Substitutions in an antibody Fv modelled against a bacterial peroxiredoxin

The starting design is an antibody Fv whose heavy and light chains sit side by side on a patch of helices and loops of a bacterial peroxiredoxin, alkyl hydroperoxide reductase subunit C. Every structure and binding outcome described here is a computational prediction, not a measurement.

Target sequence: MQIAKQYGMIQQATSNTSTVRAVFIIDPRGIVRAINYYPLEVGRSTEEILRLVKALQTADRFEVGTPANWQPGEPVVVPPPSTYQQLIRRVENPPSNWNCIDWYLCFKDL

Starting design: VH: DVKLQESGGGLVQPGGSLKLSCAASGFTFSSWQMSWVRQTPEKRLEWVAYINKDGSRTYYPDTVKGRFTISRDNAKNTLYLQMNSLKEDTAMYYCARQGLDEELLTYTMVWGAGTTVTVSS VL: DIQMTQSPSSLSASLGGKVTITCKASQDIEKDLAWYQHKPGKGPRLLIHYANNLQPGIPSRFSGSGSGRDYSFSISNLEPEDIATYYCLQDFDGYTFGGGTKLEIK

This is the structural model for those sequences.
Amino acid sequence: MQIAKQYGMIQQATSNTSTVRAVFIIDPRGIVRAINYYPLEVGRSTEEILRLVKALQTADRFEVGTPANWQPGEPVVVPPPSTYQQLIRRVENPPSNWNCIDWYLCFKDL
Amino acid sequence: DVKLQESGGGLVQPGGSLKLSCAASGFTFSSWQMSWVRQTPEKRLEWVAYINKDGSRTYYPDTVKGRFTISRDNAKNTLYLQMNSLKEDTAMYYCARQGLDEELLTYTMVWGAGTTVTVSS
Amino acid sequence: DIQMTQSPSSLSASLGGKVTITCKASQDIEKDLAWYQHKPGKGPRLLIHYANNLQPGIPSRFSGSGSGRDYSFSISNLEPEDIATYYCLQDFDGYTFGGGTKLEIK
Repeated sequence: MQIAKQYGMIQQATSNTSTVRAVFIIDPRGIVRAINYYPLEVGRSTEEILRLVKALQTADRFEVGTPANWQPGEPVVVPPPSTYQQLIRRVENPPSNWNCIDWYLCFKDL
Repeated sequence: DVKLQESGGGLVQPGGSLKLSCAASGFTFSSWQMSWVRQTPEKRLEWVAYINKDGSRTYYPDTVKGRFTISRDNAKNTLYLQMNSLKEDTAMYYCARQGLDEELLTYTMVWGAGTTVTVSS
Repeated sequence: DIQMTQSPSSLSASLGGKVTITCKASQDIEKDLAWYQHKPGKGPRLLIHYANNLQPGIPSRFSGSGSGRDYSFSISNLEPEDIATYYCLQDFDGYTFGGGTKLEIK
């Protein structure tokens, strides 16, 4: 049995073995984006499911990554450069509103 | 209702100083990035200052860097712009709230009504 | 600072028609480009962010596209309420507005 949410990114399934539950996060195109597995003795965190959906939506809308333990409103990870010019820009003079540890790991506010 | 109200504009001599204020209400001020934007008499829009949520990061374009200072007091829900060494800075100055709406996951920008600064000799 | 060249500076079109406005950046801005509608007596209204992300509540007849240095914005099925000045804004490094495009409907 599967349950889809308004944004189509959450689906829940129950294993017939009674040992595992899974939450499927499915995007509006029907693509599975994440799967969380839970032992039956451990309850799901709806807050974590929502956080993961918001992280995926943010990543899709802005073409960014989200760092570990990311909450909406916190800085995002700028993806690696996709062109030589982008690489050179980041090495020589990164945007001043970015927080870069090095050219390959930059954070920005959305 | 979100409200941004600028004040502190006026007539000032070249080389003078002026401090603008923006009173914010109707939202959690500390959850938003803020900016000052100006519209010149030629109707061009120019961004003049940016400050992040806790005030730890600011940014200025070269045209005002070293002369303008943006600051915020999150306890008073107030944004400030200190303008020094005024020269070609005549404009309508707007306070702007910006950033990601955490519920809609969309970028937003909301502007105040503006306050006029005139620099004349 | 990144420079933004917006064209045309003004434009006149018929109701039900389509218009296209362009912005060119002085460097790659990685799709960090927004489009604003500005009407007298009101603050600017954000229409599109990140080159092509339409804001909630904005009609689908508004659209944006582009990458790198070259961006376009279009309004189809023009309505009288679309009379305004339109600006692009880069938010890649600082913020730079285009010079604006005044749209009139004849």

Numbering runs sequentially along each chain and follows no antibody scheme. Heavy CDR-H3 lies along the target helix bearing Lys54, Gln57, Arg61 and Phe62, and also reaches the target's Pro72, Gly73 and terminal Leu110. The light chain forms salt bridges with target Glu63, Arg89, Arg90 and Lys108, and its CDR-L3 rests on target Pro95 and Trp98. Each step is compared with the parent sequence, meaning the best design up to that point.

The first step changes light tyrosine 50 to glutamate in CDR-L2. The tyrosine packs against target Phe62 and Glu63 and hydrogen bonds to the latter. The predicted outcome for engagement of the target is a large loss, and the substitution is dropped. Glu50 still touches Phe62 but not Glu63, while the salt bridges from light Lys31 to target Glu63 and from light Asp93 to target Arg89 disappear. A negative charge beside Glu63 probably repels it and unsettles the light chain more widely.

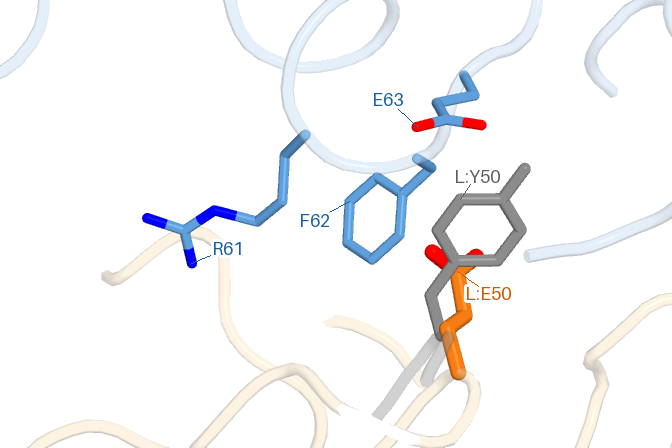
Light tyrosine 50 to glutamate near target Arg61, Phe62 and Glu63, with the old side chain gray, the new one orange and target residues blue. Only one of the repeated predictions is pictured each time, with dashes for its possible hydrogen bonds; a bond that most other predictions lack is treated as absent in the text.

The next step combines heavy tyrosine 59 to alanine, heavy glycine 99 to tyrosine and heavy leucine 105 to isoleucine. Tyr59 grazes target Ser96 and Gly99 grazes target Leu110, while Leu105 packs on target Lys54 and Gln57 and bonds through its backbone to Arg61. After these substitutions, the binder is predicted to hold the target more loosely than the parent does, so the set is discarded. Ile105 adds packing on target Thr58 and Arg61, Ala59 remains marginal, and Tyr99 finds no stable partner. The contacts do not explain the loss.

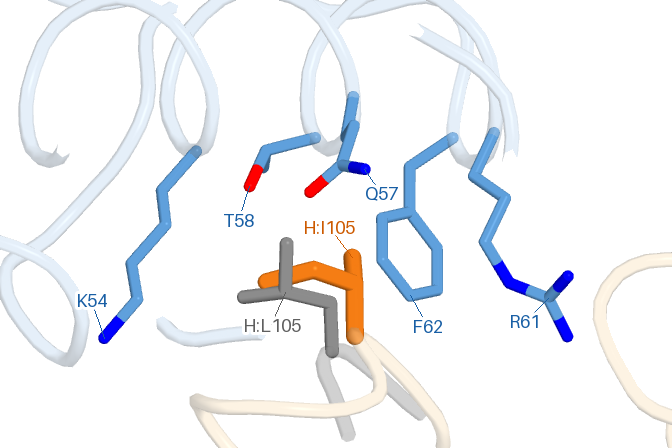
Heavy leucine 105 to isoleucine beside target Lys54, Gln57, Thr58, Arg61 and Phe62.

Heavy leucine 105 to isoleucine is then tried alone, at the same CDR-H3 position against target Lys54 and Gln57. Put simply, the substitution is expected to make the binder stick more tightly, and it enters the parent sequence. Isoleucine again extends the packing to target Thr58 and Arg61, and heavy Glu103 gains a salt bridge with target Lys54. Branching closer to the backbone seems to suit this face of the helix. The previous loss therefore probably comes from heavy position 59, 99 or both.

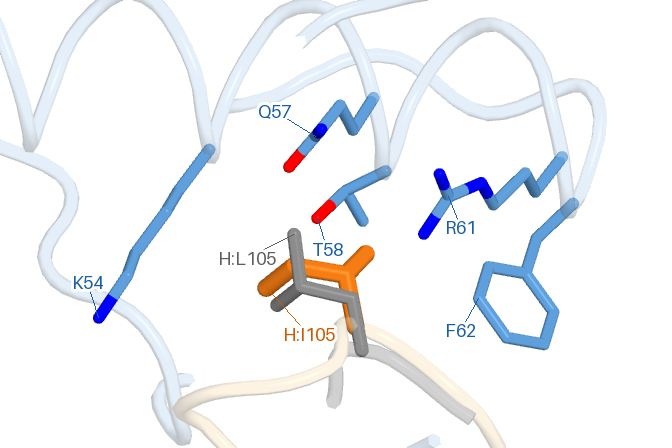
Heavy leucine 105 to isoleucine, with target Lys54, Gln57, Thr58, Arg61 and Phe62.

Heavy leucine 104 to alanine comes paired with light aspartate 32 to glutamate. Leu104 meets target Arg61 through a backbone hydrogen bond, and Asp32 forms a salt bridge with target Lys108. For this variant, predicted binding is essentially unchanged, and the parent stays. Both interactions survive, plausibly because alanine offers the same backbone and glutamate the same charge.

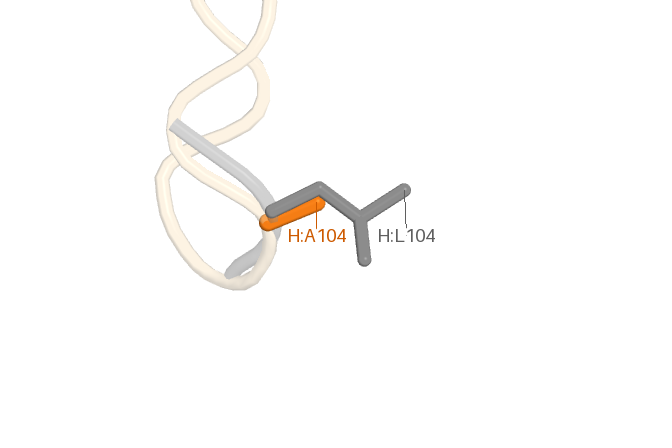
Heavy leucine 104 to alanine, with no target residue near enough to be drawn.

The following step makes heavy glutamate 102 to proline and light glutamine 27 to leucine. Glu102 packs on target Pro72 and Gly73 and bonds through its backbone to Lys54, while Gln27 hydrogen bonds to target Arg89. In the model the pair seems to help binding, and both are carried forward. Pro102 keeps the Lys54 bond and the Pro72 contact, Leu27 packs on Arg89, and heavy Gln33 now touches target Asp109. Proline may hold CDR-H3 in a suitable shape, though this step cannot separate the two substitutions.

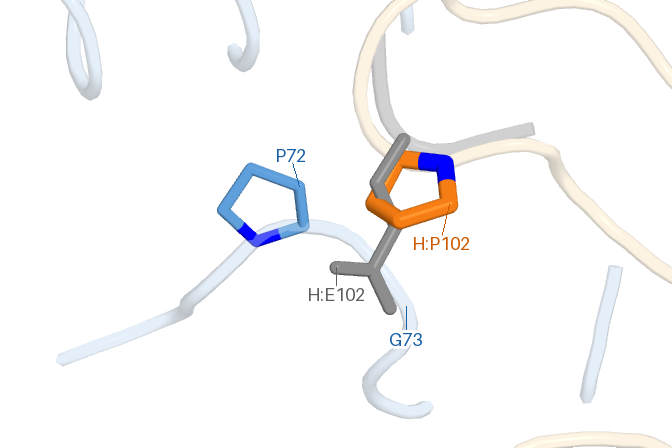
Heavy glutamate 102 to proline next to target Pro72 and Gly73.

Light aspartate 32 to glutamate returns, now with light phenylalanine 92 to tyrosine. Asp32 pairs with target Lys108, and Phe92 in CDR-L3 lies on target Pro95 and Trp98. The computed outcome is no real change, and neither is kept here. The new residues reproduce the old contacts, as might be expected when the charge and the ring are preserved. The packing of heavy Gln33 on target Asp109 and of light Leu27 on target Arg89 fades at no evident cost.

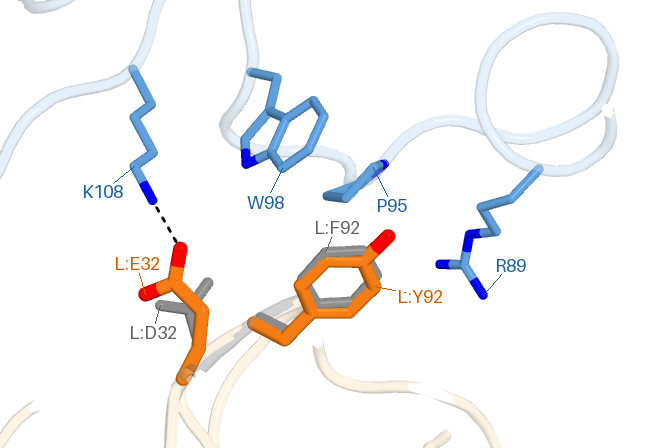
Light phenylalanine 92 to tyrosine and light aspartate 32 to glutamate, with target Arg89, Pro95, Trp98 and Lys108.

Next is light lysine 31 to tyrosine, at the CDR-L1 residue that forms a salt bridge with target Glu63. After this substitution, the modelled hold on the target is far looser than the parent's, and the lysine stays. Tyr31 makes no lasting contact. Light Asp28 also loses target Gln86 and heavy Pro102 loses target Pro72, and a few new contacts elsewhere do not compensate. Both large losses so far break the same salt bridge, which suggests that Glu63 needs a positive partner.

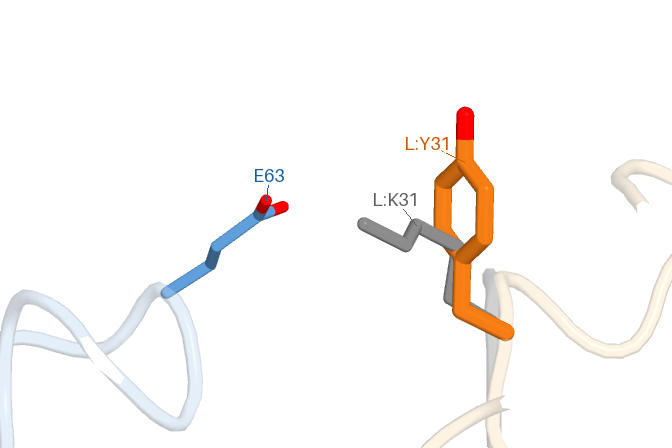
Light lysine 31 to tyrosine beside target Glu63.

Another step joins heavy leucine 100 to tyrosine, light alanine 51 to arginine and light phenylalanine 92 to tyrosine. Leu100 packs on target Phe62 and Leu110, Ala51 has no regular contact, and Phe92 sits on target Pro95 and Trp98. The combination is predicted to make the binder stick more tightly, and all three join the parent sequence.

Heavy Tyr100 keeps the leucine's partners, reaches target Thr58, Pro72 and Gly73, hydrogen bonds to Thr58 and forms a backbone-to-backbone bond with Leu110. Target Arg61 gains contacts with heavy Thr106 and light Asn53 while losing its bond to heavy Leu104. Light Arg51 has no steady partner, and light Tyr92 packs as before. A larger ring with a polar tip plausibly fills the space at heavy 100 better, but no variant isolates that substitution.

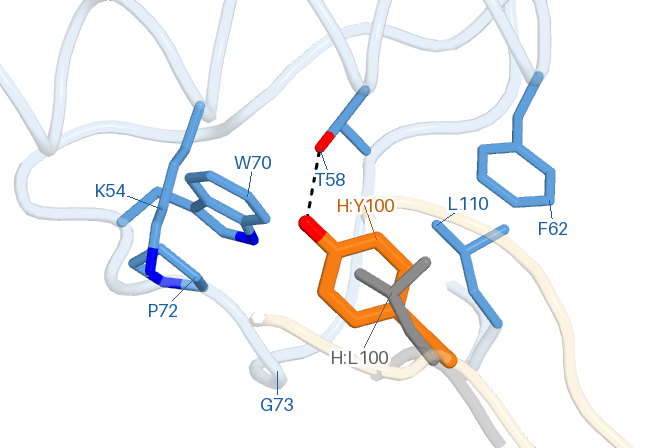
Heavy leucine 100 to tyrosine among target Lys54, Thr58, Phe62, Trp70, Pro72, Gly73 and Leu110.

Heavy glutamine 33 to lysine is then tested with heavy glutamate 103 to aspartate. Gln33 in CDR-H1 hydrogen bonds to the backbone of target Leu110, and Glu103 pairs with target Lys54. Binding of this variant probably stays as it is, according to the model, so the parent is retained. Both interactions persist, and heavy Arg57 adds a bond to the backbone of target Trp98. A hydrogen bond donor at 33 and an acid at 103 appear to serve in either form.

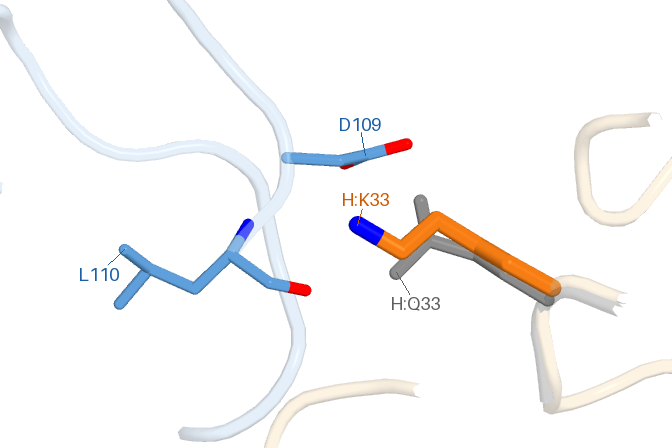
Heavy glutamine 33 to lysine near target Asp109 and Leu110.

Light leucine 27 to glutamine restores the starting residue where the leucine now only brushes target Arg89. This seems not to matter for predicted binding, and leucine remains. Gln27 recovers its hydrogen bond to Arg89 without visible benefit. The indifference suggests that heavy Pro102 drives the gain seen when it arrives together with Leu27.

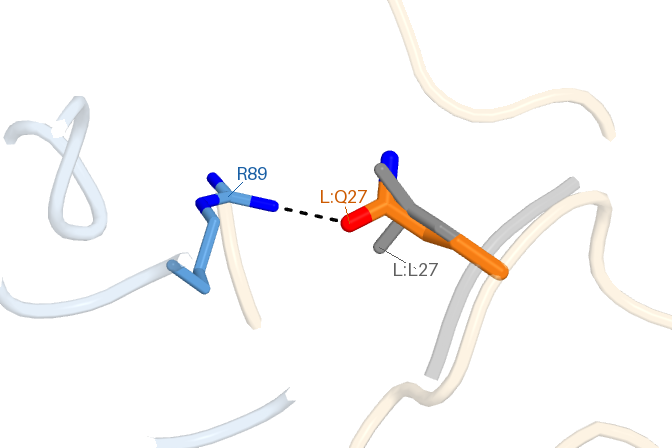
Light leucine 27 to glutamine beside target Arg89.

Heavy tyrosine 100 to proline replaces the residue that touches target Thr58, Phe62, Pro72, Gly73 and Leu110. The predicted outcome for engagement is a loss, and the tyrosine is kept. Pro100 touches only Leu110, and heavy Pro102 comes away from target Pro72, although heavy Arg57 gains a salt bridge with target Asp109. Proline lacks the tyrosine's reach, hydroxyl and backbone NH, which probably explains why both of this position's hydrogen bonds vanish with most of its packing.

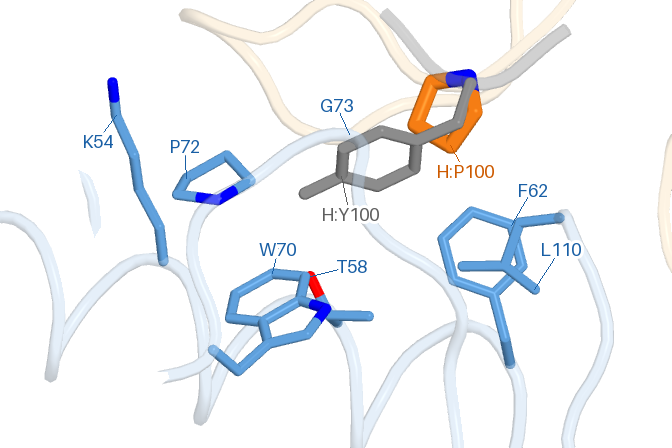
Heavy tyrosine 100 to proline among target Lys54, Thr58, Phe62, Trp70, Pro72, Gly73 and Leu110.

Heavy tyrosine 107 to arginine is combined with light aspartate 93 to tryptophan. Tyr107 packs on target Phe62 and Leu110, while Asp93 pairs with target Arg89, touches Pro95 and hydrogen bonds to Ser96. The binder is then expected to hold on more loosely than the parent, and both are set aside. Arg107 keeps only Phe62, and heavy Tyr100 loses its backbone bond to Leu110. Trp93 packs on target Gln86, Arg89, Arg90 and Pro95 but gives up the aspartate's polar interactions. Broader packing may be a poor trade for these, though either substitution could be responsible.

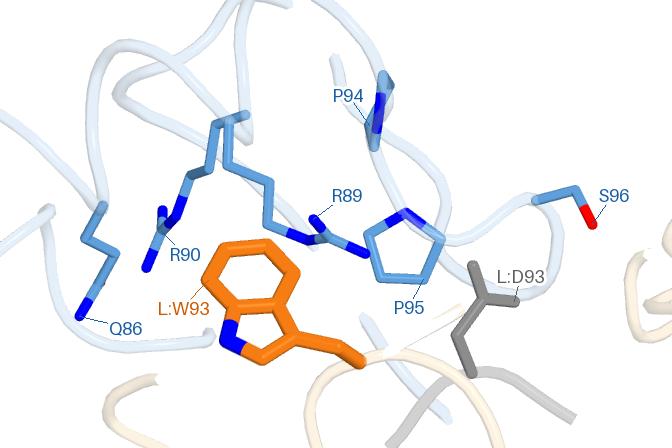
Light aspartate 93 to tryptophan near target Gln86, Arg89, Arg90, Pro94, Pro95 and Ser96.

Light tyrosine 92 to aspartate alters the residue lying on target Pro95 and Trp98. In the prediction this makes the binder stick less tightly, so it is not adopted. Asp92 leaves that surface and pairs with target Arg89, while light Asp93 loses Arg89 and light Asp32 loses target Lys108. The new salt bridge seems merely to replace a neighbour's, at the price of packing that both phenylalanine and tyrosine provide.

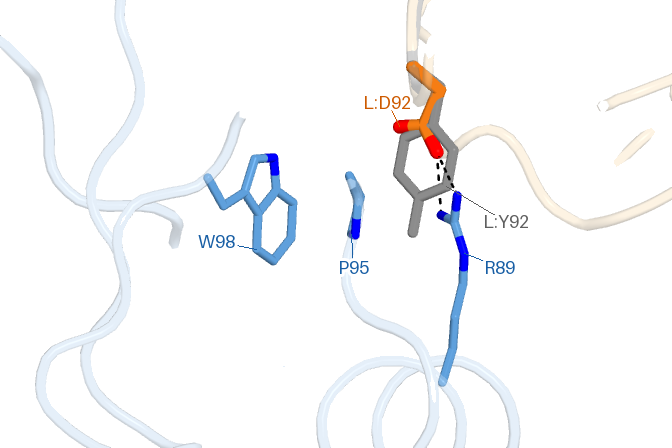
Light tyrosine 92 to aspartate with target Arg89, Pro95 and Trp98.

Heavy tyrosine 107 to histidine changes the ring that packs on target Phe62 and Leu110. Modelled binding probably remains about the same, and the parent stands. His107 only skims those two residues, and heavy Thr106 stops packing on target Arg61. Close packing at 107 thus appears to contribute little.

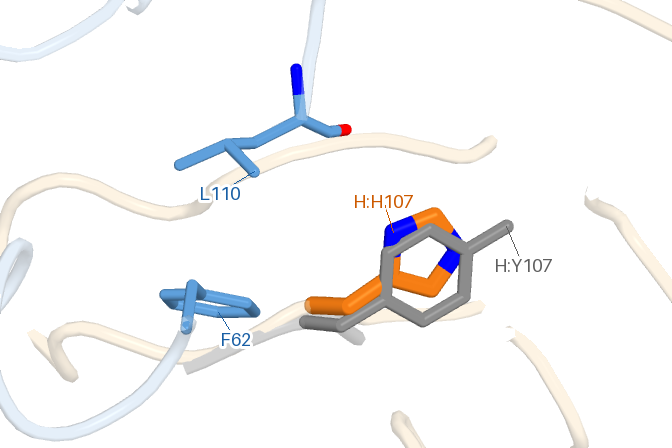
Heavy tyrosine 107 to histidine beside target Phe62 and Leu110.

A further step makes heavy glycine 99 to arginine and heavy tyrosine 107 to lysine. Gly99 lies just within reach of target Leu110, and Tyr107 packs on target Phe62 and Leu110. The pair seems to hurt predicted binding and is dropped. Neither new side chain settles on the target, and heavy Gln33, Lys53 and Tyr100 lose contacts with target Leu110, Gly73 and Thr58 respectively. Bulk at 99 may distort CDR-H3, which would also fit the earlier Tyr99 result, or a positive charge may be unwelcome at 107, which would fit Arg107.

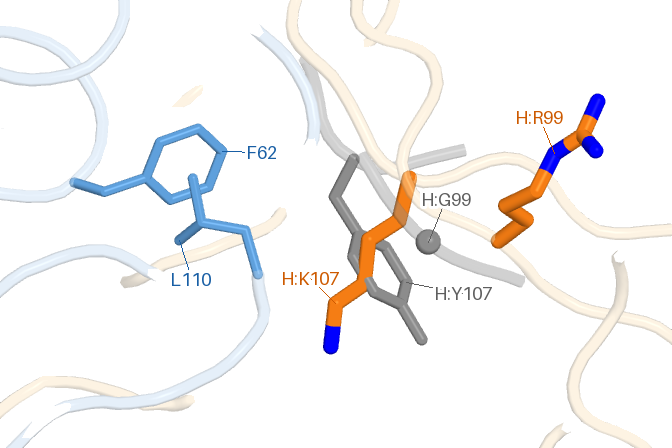
Heavy tyrosine 107 to lysine and heavy glycine 99 to arginine, with target Phe62 and Leu110.

The best design overall carries heavy Tyr100, Pro102 and Ile105 with light Leu27, Arg51 and Tyr92. It is predicted to bind far better than the starting design, and its interface is modelled with confidence.

Final design: VH: DVKLQESGGGLVQPGGSLKLSCAASGFTFSSWQMSWVRQTPEKRLEWVAYINKDGSRTYYPDTVKGRFTISRDNAKNTLYLQMNSLKEDTAMYYCARQGYDPELITYTMVWGAGTTVTVSS VL: DIQMTQSPSSLSASLGGKVTITCKASLDIEKDLAWYQHKPGKGPRLLIHYRNNLQPGIPSRFSGSGSGRDYSFSISNLEPEDIATYYCLQDYDGYTFGGGTKLEIK

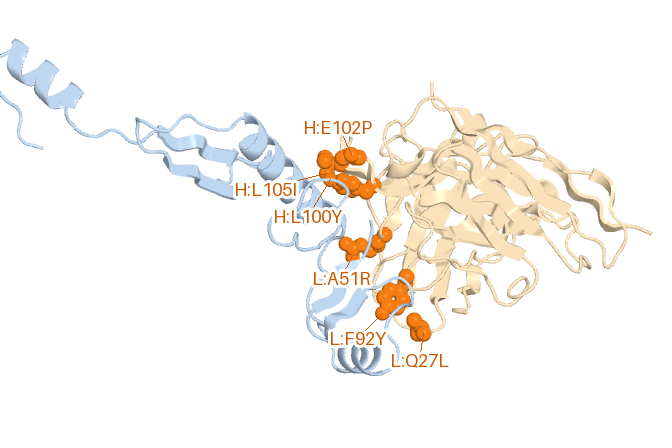
The whole final complex, with the target pale blue, the binder pale orange and side chains that differ from the start as orange spheres.

Against this target, the predictions favor a CDR-H3 fitted closely to the helix from Lys54 to Phe62. That means isoleucine at heavy 105, probably proline at heavy 102, and tyrosine at heavy 100 to span target Thr58, Phe62, Pro72 and Leu110. On the light chain they favor Lys31 and Tyr50 around target Glu63, and an aromatic ring at 92 on target Pro95 and Trp98. Acids at light 32, light 93 and heavy 103 complement target Lys108, Arg89 and Lys54. Light 27 and the side chain of heavy 104 look tolerant, and the value of light Arg51 is unresolved.

The predictions most clearly disfavor glutamate at light 50 and tyrosine in place of light Lys31, followed by aspartate at light 92 and proline at heavy 100. Large residues at heavy 99, alanine at heavy 59, arginine or lysine at heavy 107 and tryptophan at light 93 also warrant caution, although each appears only in combination with other substitutions.